The target is a FIMAH domain-containing protein from Oceanobacillus: MRRDYLVYTVSTADLKNSIEAFVDSGELKNDAARKLNLHLTAVERYEEGADATKVAKHAESFLLLLDQQLEAERISESAYEYLYSDATDMLAMWN

The starting design is a minibinder of 86 residues: MSELEILLKELAELLSPEDIQKVVDIVSDPEMRQLIKDKKARYAKARGLIEEFHRKYKGDPRRLRGIVQILFKIFRVVAKEVKAEQ

The site is largely helical, with acidic target residues (Asp67, Glu77, Glu81, Asp86) alongside aromatic and nonpolar ones (Leu70, Tyr80, Tyr84, Leu91, Ala92). The binder meets it with helices 4 and 5. Every structure and binding effect described here is computed, not measured. Each step mutates the working design, meaning the best so far, and is judged against it.

## Step 1: Tyr43Arg

Binder Tyr43, in helix 4, lies against target Leu70, Glu77, Tyr80 and Glu81 and hydrogen-bonds to both glutamates. Tyr43Arg makes predicted binding much weaker and is discarded. No reliable bound arrangement emerges. Although arginine complements the nearby acids, it probably cannot replace the ring's packing.

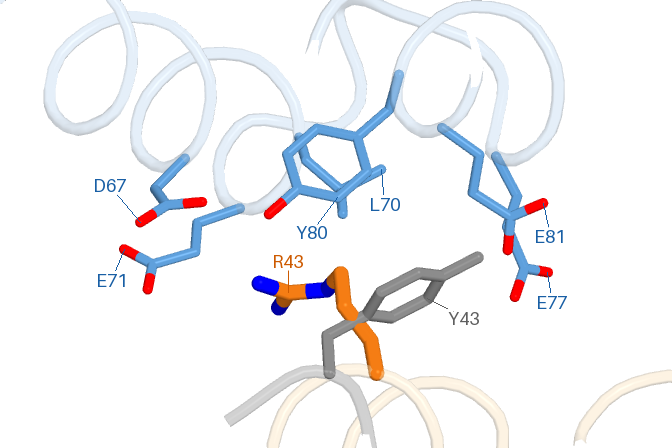
Tyr43Arg near target Leu70, Glu77, Tyr80 and Glu81, with the old side chain gray, the new one orange and target residues blue. In every panel, a dashed line is a polar contact in that particular model; only those that persist from model to model count as bonds in the text.

## Step 2: Phe72Ile

In helix 5, binder Phe72 rests on target Tyr80, Glu81 and Tyr84. When Phe72Ile is modeled, the complex is greatly destabilized, so phenylalanine stays. The binder's placement becomes uncertain, suggesting that a smaller, branched hydrophobe cannot cover the two tyrosines as a flat ring does.

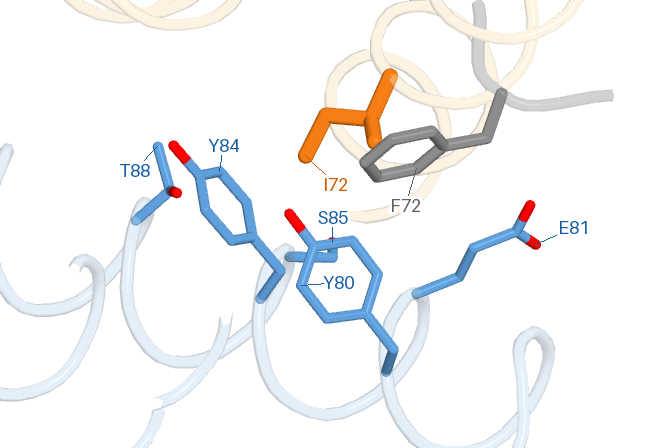
Phe72Ile beside target Tyr80, Glu81 and Tyr84.

## Step 3: Arg65Ala and Arg76Tyr

Binder Arg65 and Arg76, both in helix 5, form salt bridges with target Asp86 and Glu81, respectively. Compared with the working design, Arg65Ala with Arg76Tyr produces far looser predicted binding, and neither is kept. The model finds no convincing fit. Losing both positive charges is a likely cause, though their shares cannot be separated.

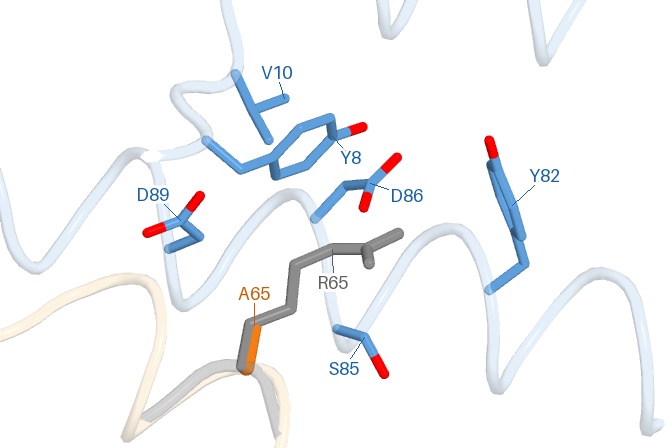
Arg65Ala, overlaid on the earlier design's pose, near target Tyr8, Ser85 and Asp86.

## Step 4: Arg76Asp

Here a single mutation changes the binder arginine that pairs with target Glu81. In the prediction, Arg76Asp seems to hurt binding badly, and it is dropped. No dependable structure results, but an aspartate facing target Glu81 would presumably turn attraction into repulsion.

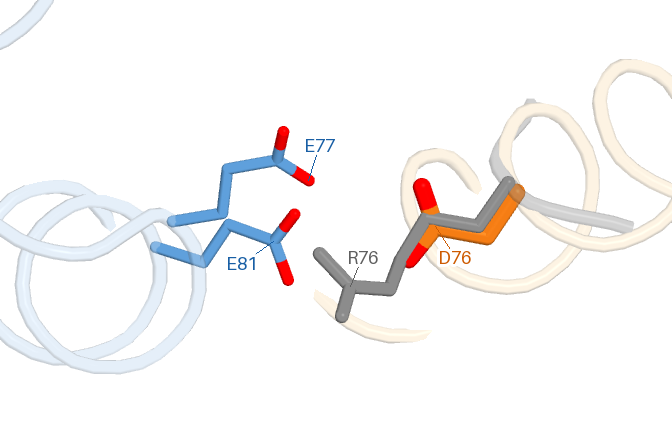
Arg76Asp, overlaid on the earlier design's pose, with target Glu77 and Glu81.

## Step 5: Arg65Trp and Arg76Asn

The binder arginines that bridge to target Asp86 and Glu81 now become a large aromatic and a small amide. Arg65Trp with Arg76Asn makes computed binding much weaker, so both arginines remain. The variant cannot be placed with confidence, plausibly because neither neutral side chain can form a salt bridge.

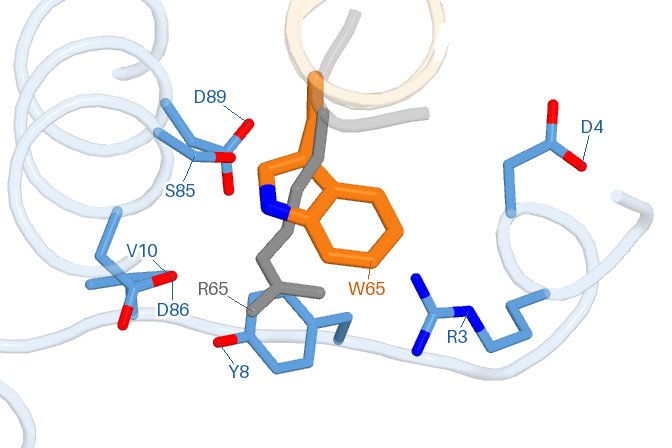
Arg65Trp among target Tyr8, Val10, Asp86 and Asp89.

## Step 6: His54Tyr

Binder His54, in helix 4, touches target Leu91 and Ala92. When His54Tyr is modeled, the complex is stabilized, and the mutation enters the working design. Tyrosine keeps both contacts and adds a hydrogen bond to target Asn95. Its longer reach probably lets the hydroxyl find a partner while the ring covers the nonpolar patch.

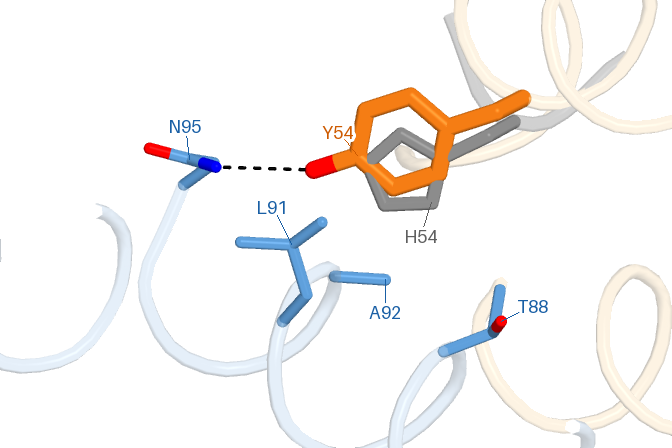
His54Tyr beside target Thr88, Leu91, Ala92 and Asn95.

## Step 7: Ile50Arg and Arg65Lys

Binder Ile50, in helix 4, contacts target Tyr84, while binder Arg65 pairs with target Asp86 and leans on Asp89. Relative to the working design, Ile50Arg with Arg65Lys produces far looser predicted binding and is rejected. The bound geometry is unresolved. A charge at position 50 may be costly to bury, or lysine may poorly imitate arginine's broad guanidinium group.

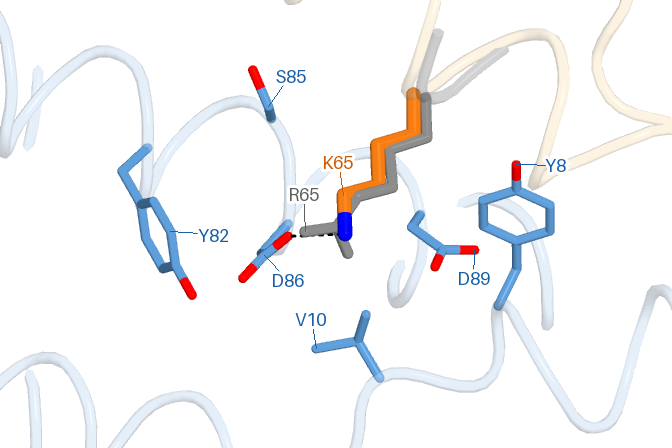
Arg65Lys near target Ser85, Asp86 and Asp89.

## Step 8: Arg62Tyr and Leu64Gln

In helix 5, binder Arg62 only grazes target Asp89, and binder Leu64 sits against target Thr88. Arg62Tyr with Leu64Gln seems to hurt modeled binding, and the pair is set aside. The tyrosine reaches target Leu6, but the glutamine merely brushes Ala92. Binder Ile50 loses target Tyr84, and binder Tyr54 loses target Leu91 and Asn95. Those losses probably outweigh the new contact.

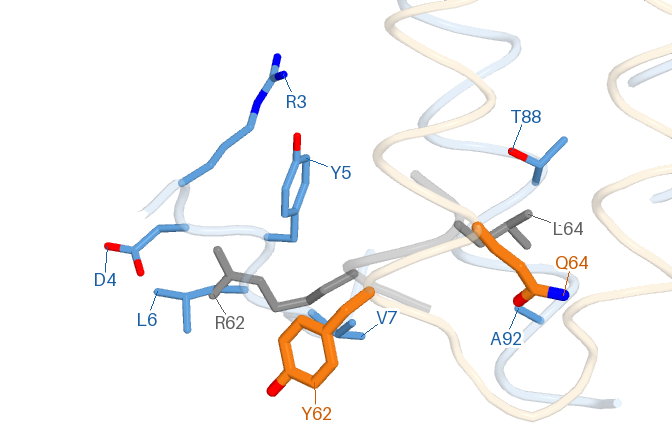
Arg62Tyr and Leu64Gln with target Leu6, Thr88 and Ala92.

## Step 9: Arg42Glu and Tyr54Trp

Binder Arg42, in helix 4, forms a salt bridge with target Glu77, and binder Tyr54 engages target Leu91, Ala92 and Asn95. Arg42Glu with Tyr54Trp makes predicted binding much weaker, and neither is retained. No trustworthy complex is obtained. Charge reversal beside target Glu77, the bulk of tryptophan, or both could be responsible.

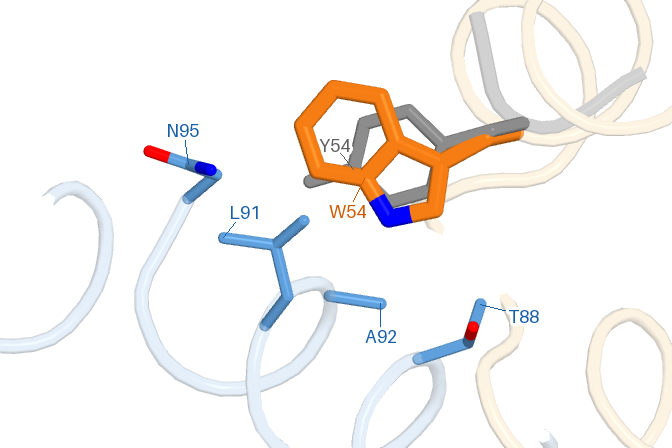
Tyr54Trp, overlaid on the earlier design's pose, near target Leu91, Ala92 and Asn95.

## Step 10: Tyr54Gln and Val68Tyr

Binder Tyr54 spans target Leu91, Ala92 and Asn95, while binder Val68, in helix 5, meets target Ser85. When Tyr54Gln and Val68Tyr are modeled together, the complex is greatly destabilized, and both are discarded. Glutamine retains only target Ala92, and the new tyrosine touches target Ser85 and Thr88. Binder Pro61, Leu64 and Gln69 lose target Met93, Thr88 and Ser85, respectively, so the larger residue at 68 may be displacing helix 5.

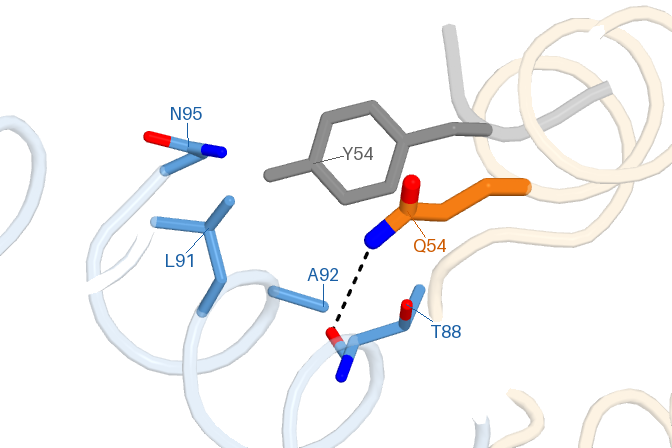
Tyr54Gln beside target Leu91, Ala92 and Asn95.

## Step 11: Arg47Glu

Binder Arg47, in helix 4, lies along target Asp67 and Tyr84, with a salt bridge to Asp67 and a hydrogen bond to Tyr80. Against the working design, Arg47Glu produces far looser computed binding, so arginine stays. The variant has no well-defined position on the target. Glutamate probably repels target Asp67 and is too short to reproduce the other interactions.

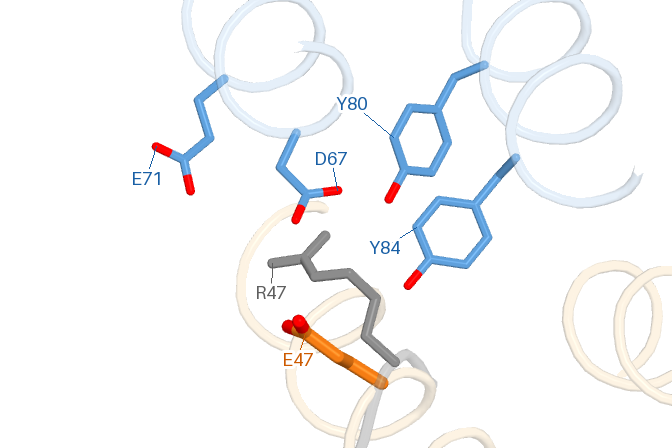
Arg47Glu, overlaid on the earlier design's pose, with target Asp67, Tyr80 and Tyr84.

## Step 12: Arg62Met and Leu71Thr

Binder Arg62 has only a glancing contact with target Asp89, and binder Leu71, also in helix 5, has no consistent target partner. Arg62Met with Leu71Thr seems to help predicted binding, and both are carried forward. Methionine settles on target Tyr8, while threonine makes no lasting contact. Binder Lys58 gains a hydrogen bond to the backbone of target Asn95, although binder Ile50 and Pro61 lose their packing with target Tyr84 and Met93. Methionine suits an aromatic surface and may explain the gain, but its effect is not isolated.

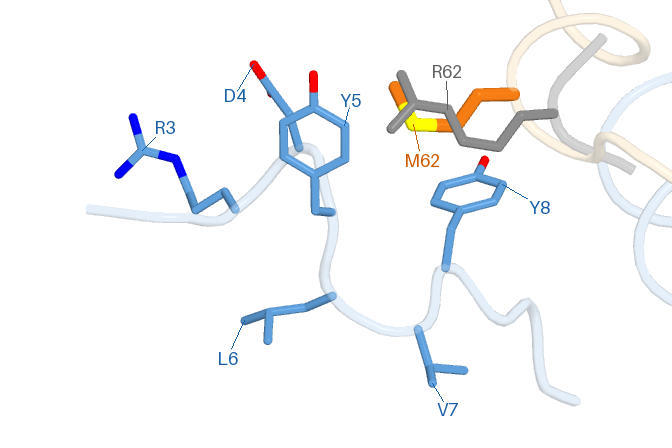
Arg62Met near target Leu6, Val7 and Tyr8.

## Step 13: Ile50Leu and Gln69Leu

Binder Ile50 now just skims target Tyr84, and binder Gln69, in helix 5, rests on target Ser85. Ile50Leu with Gln69Leu makes predicted binding stronger, and both join the working design. The leucines touch what their predecessors did. Elsewhere, binder Lys40 meets target Glu71, binder Arg65 hydrogen-bonds to target Ser85, and binder Tyr54 moves its hydrogen bond from target Asn95 to the backbone of Ala92. The benefit may come from a subtle reseating of the helices.

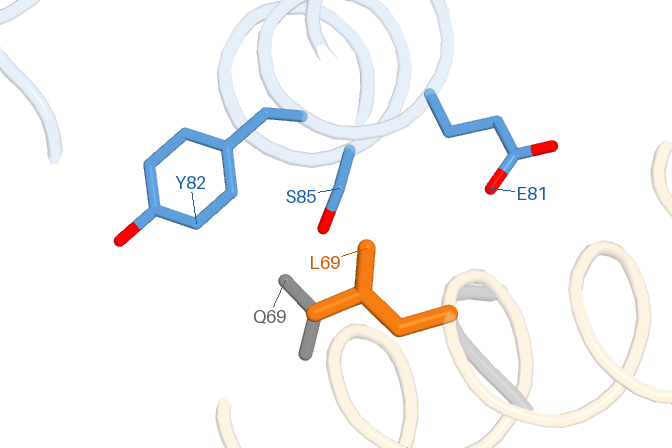
Gln69Leu beside target Glu81, Tyr82 and Ser85.

## Step 14: Leu50Ile and Tyr54Gln

Binder Leu50 grazes target Tyr84, while binder Tyr54 covers target Thr88, Leu91 and Ala92 and bonds to the Ala92 backbone. When Leu50Ile and Tyr54Gln are modeled, the complex is destabilized, and neither is kept. Isoleucine still grazes target Tyr84, but glutamine holds only Thr88. Binder Arg65 loses its bond to target Ser85, and binder Val68 loses target Tyr84. The missing ring is a likely cause, though the reversion at 50 may contribute.

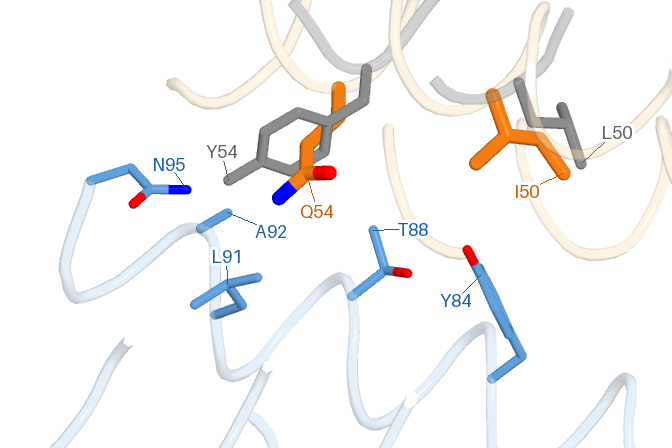
Tyr54Gln and Leu50Ile with target Tyr84, Thr88, Leu91 and Ala92.

## Step 15: Met62Glu and Arg76Glu

Binder Met62 lies on target Tyr8, and binder Arg76 contacts target Glu77 and Glu81, forming a salt bridge with the latter. Compared with the working design, Met62Glu with Arg76Glu produces far looser predicted binding and is rejected. Binder Glu62 keeps target Tyr8 and adds a hydrogen bond to it, but Glu76 sits close to both target glutamates. Repulsion there is the likeliest explanation, consistent with Arg76Asp alone.

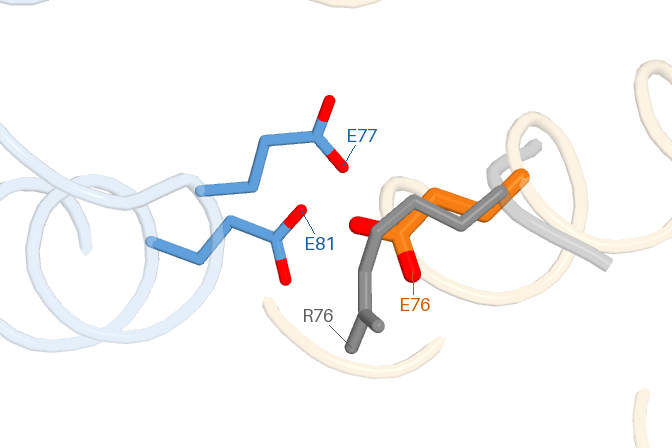
Arg76Glu beside target Glu77 and Glu81.

## Step 16: Val68Ile

Binder Val68 sits against target Tyr84 and Ser85. Val68Ile seems about neutral for predicted binding, so valine stays. Isoleucine keeps both contacts and reaches target Thr88, which binder Leu64 gives up. The gain and loss may simply cancel.

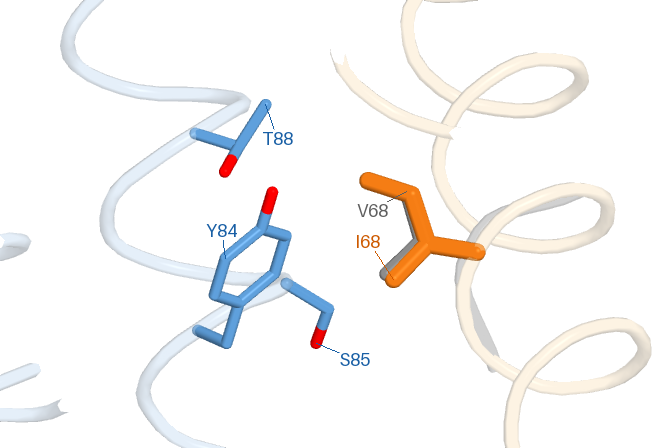
Val68Ile near target Tyr84, Ser85 and Thr88.

## Step 17: Leu50Tyr and Met62Trp

Binder Leu50 lightly brushes target Tyr84, and binder Met62 rests on target Tyr8. Leu50Tyr with Met62Trp makes computed binding weaker, and the pair is dropped. The tyrosine contacts target Tyr84 and Thr88, the tryptophan contacts target Tyr8 and Val10, and binder Pro61 gains target Asp89, Ala92 and Met93. However, binder Lys40 loses target Glu71, and binder Tyr54 loses target Thr88 and its bond to Ala92. The larger rings may shift the binder away from more valuable interactions.

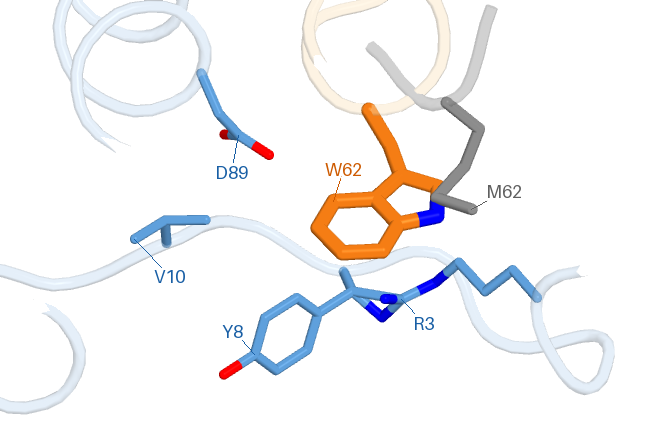
Met62Trp among target Arg3, Tyr8, Val10 and Asp89.

## Step 18: Tyr54Val

Binder Tyr54, with its ring on target Thr88, Leu91 and Ala92 and its bond to the Ala92 backbone, is now mutated alone. When Tyr54Val is modeled, the complex is destabilized, so tyrosine remains. Valine touches only target Thr88, and binder Leu64 loses that same partner. A short hydrophobe apparently cannot replace the ring's reach and hydrogen bond.

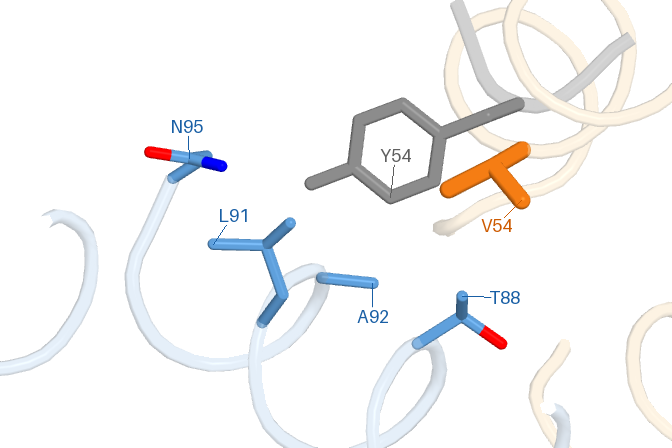
Tyr54Val beside target Thr88, Leu91 and Ala92.

## Step 19: Asp38Pro

Binder Asp38 lies in a loop and has no persistent contact with the target. Relative to the working design, Asp38Pro produces roughly equivalent predicted binding and is not adopted. Proline likewise finds no target partner. Binder Lys40 loses target Glu71, which suggests that this contact matters little.

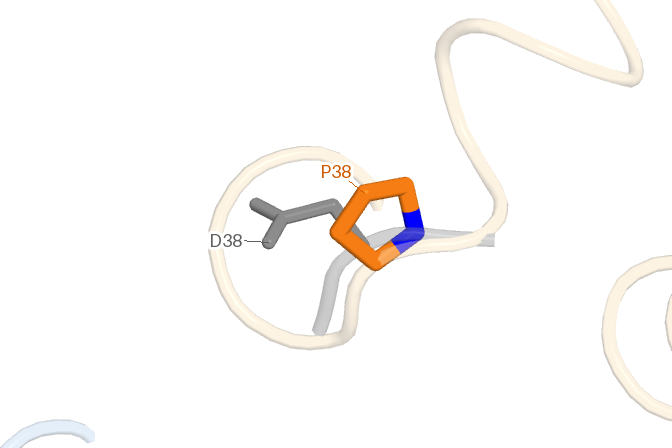
Asp38Pro, with no target residue close enough to be drawn.

## The resulting design

The best design carries His54Tyr, Arg62Met, Leu71Thr, Ile50Leu and Gln69Leu. It is predicted to bind far better than the starting design, and its interface is modeled with confidence.

Its sequence is: MSELEILLKELAELLSPEDIQKVVDIVSDPEMRQLIKDKKARYAKARGLLEEFYRKYKGDPMRLRGIVLITFKIFRVVAKEVKAEQ

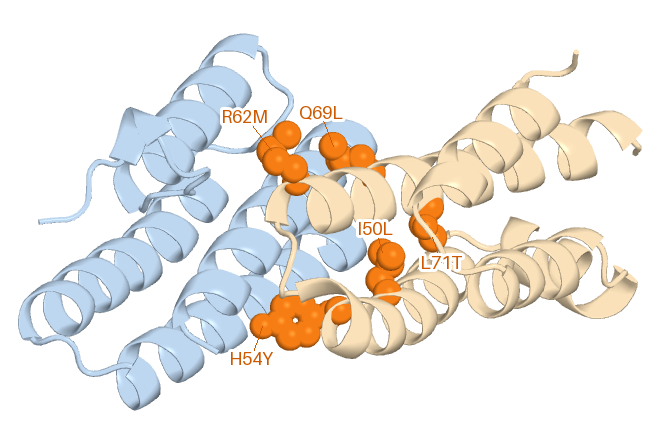
The whole final complex, with the target pale blue, the binder pale orange and side chains that differ from the start as orange spheres.

## What this target wants from a binder

The predictions favor an aromatic core flanked by positive charge. Binder Tyr43 and Phe72 cover the target surface around Tyr80 and Glu81, and each loses heavily in the one nonaromatic substitution tried. Binder Arg47 and Arg76 pair with target Asp67 and Glu81. Binder Arg42 and Arg65 do the same for target Glu77 and Asp86, although the evidence for keeping them comes only from paired mutations.

At binder position 54, the predictions favor tyrosine, which combines packing near target Leu91 with a hydrogen bond. Moderately sized hydrophobes suit the supporting binder positions: Leu50, Met62, Leu64, Leu69, and valine or isoleucine at 68. The gains involving 50, 62, 69 and 71 belong to pairs, so none can be credited to one residue.

The clearest things to avoid are acidic residues facing the target's acids and the loss of the rings at binder positions 43, 54 and 72. Large aromatics at 50, 62 and 68 also warrant caution: the paired variants containing them make new contacts, yet are predicted to bind less well.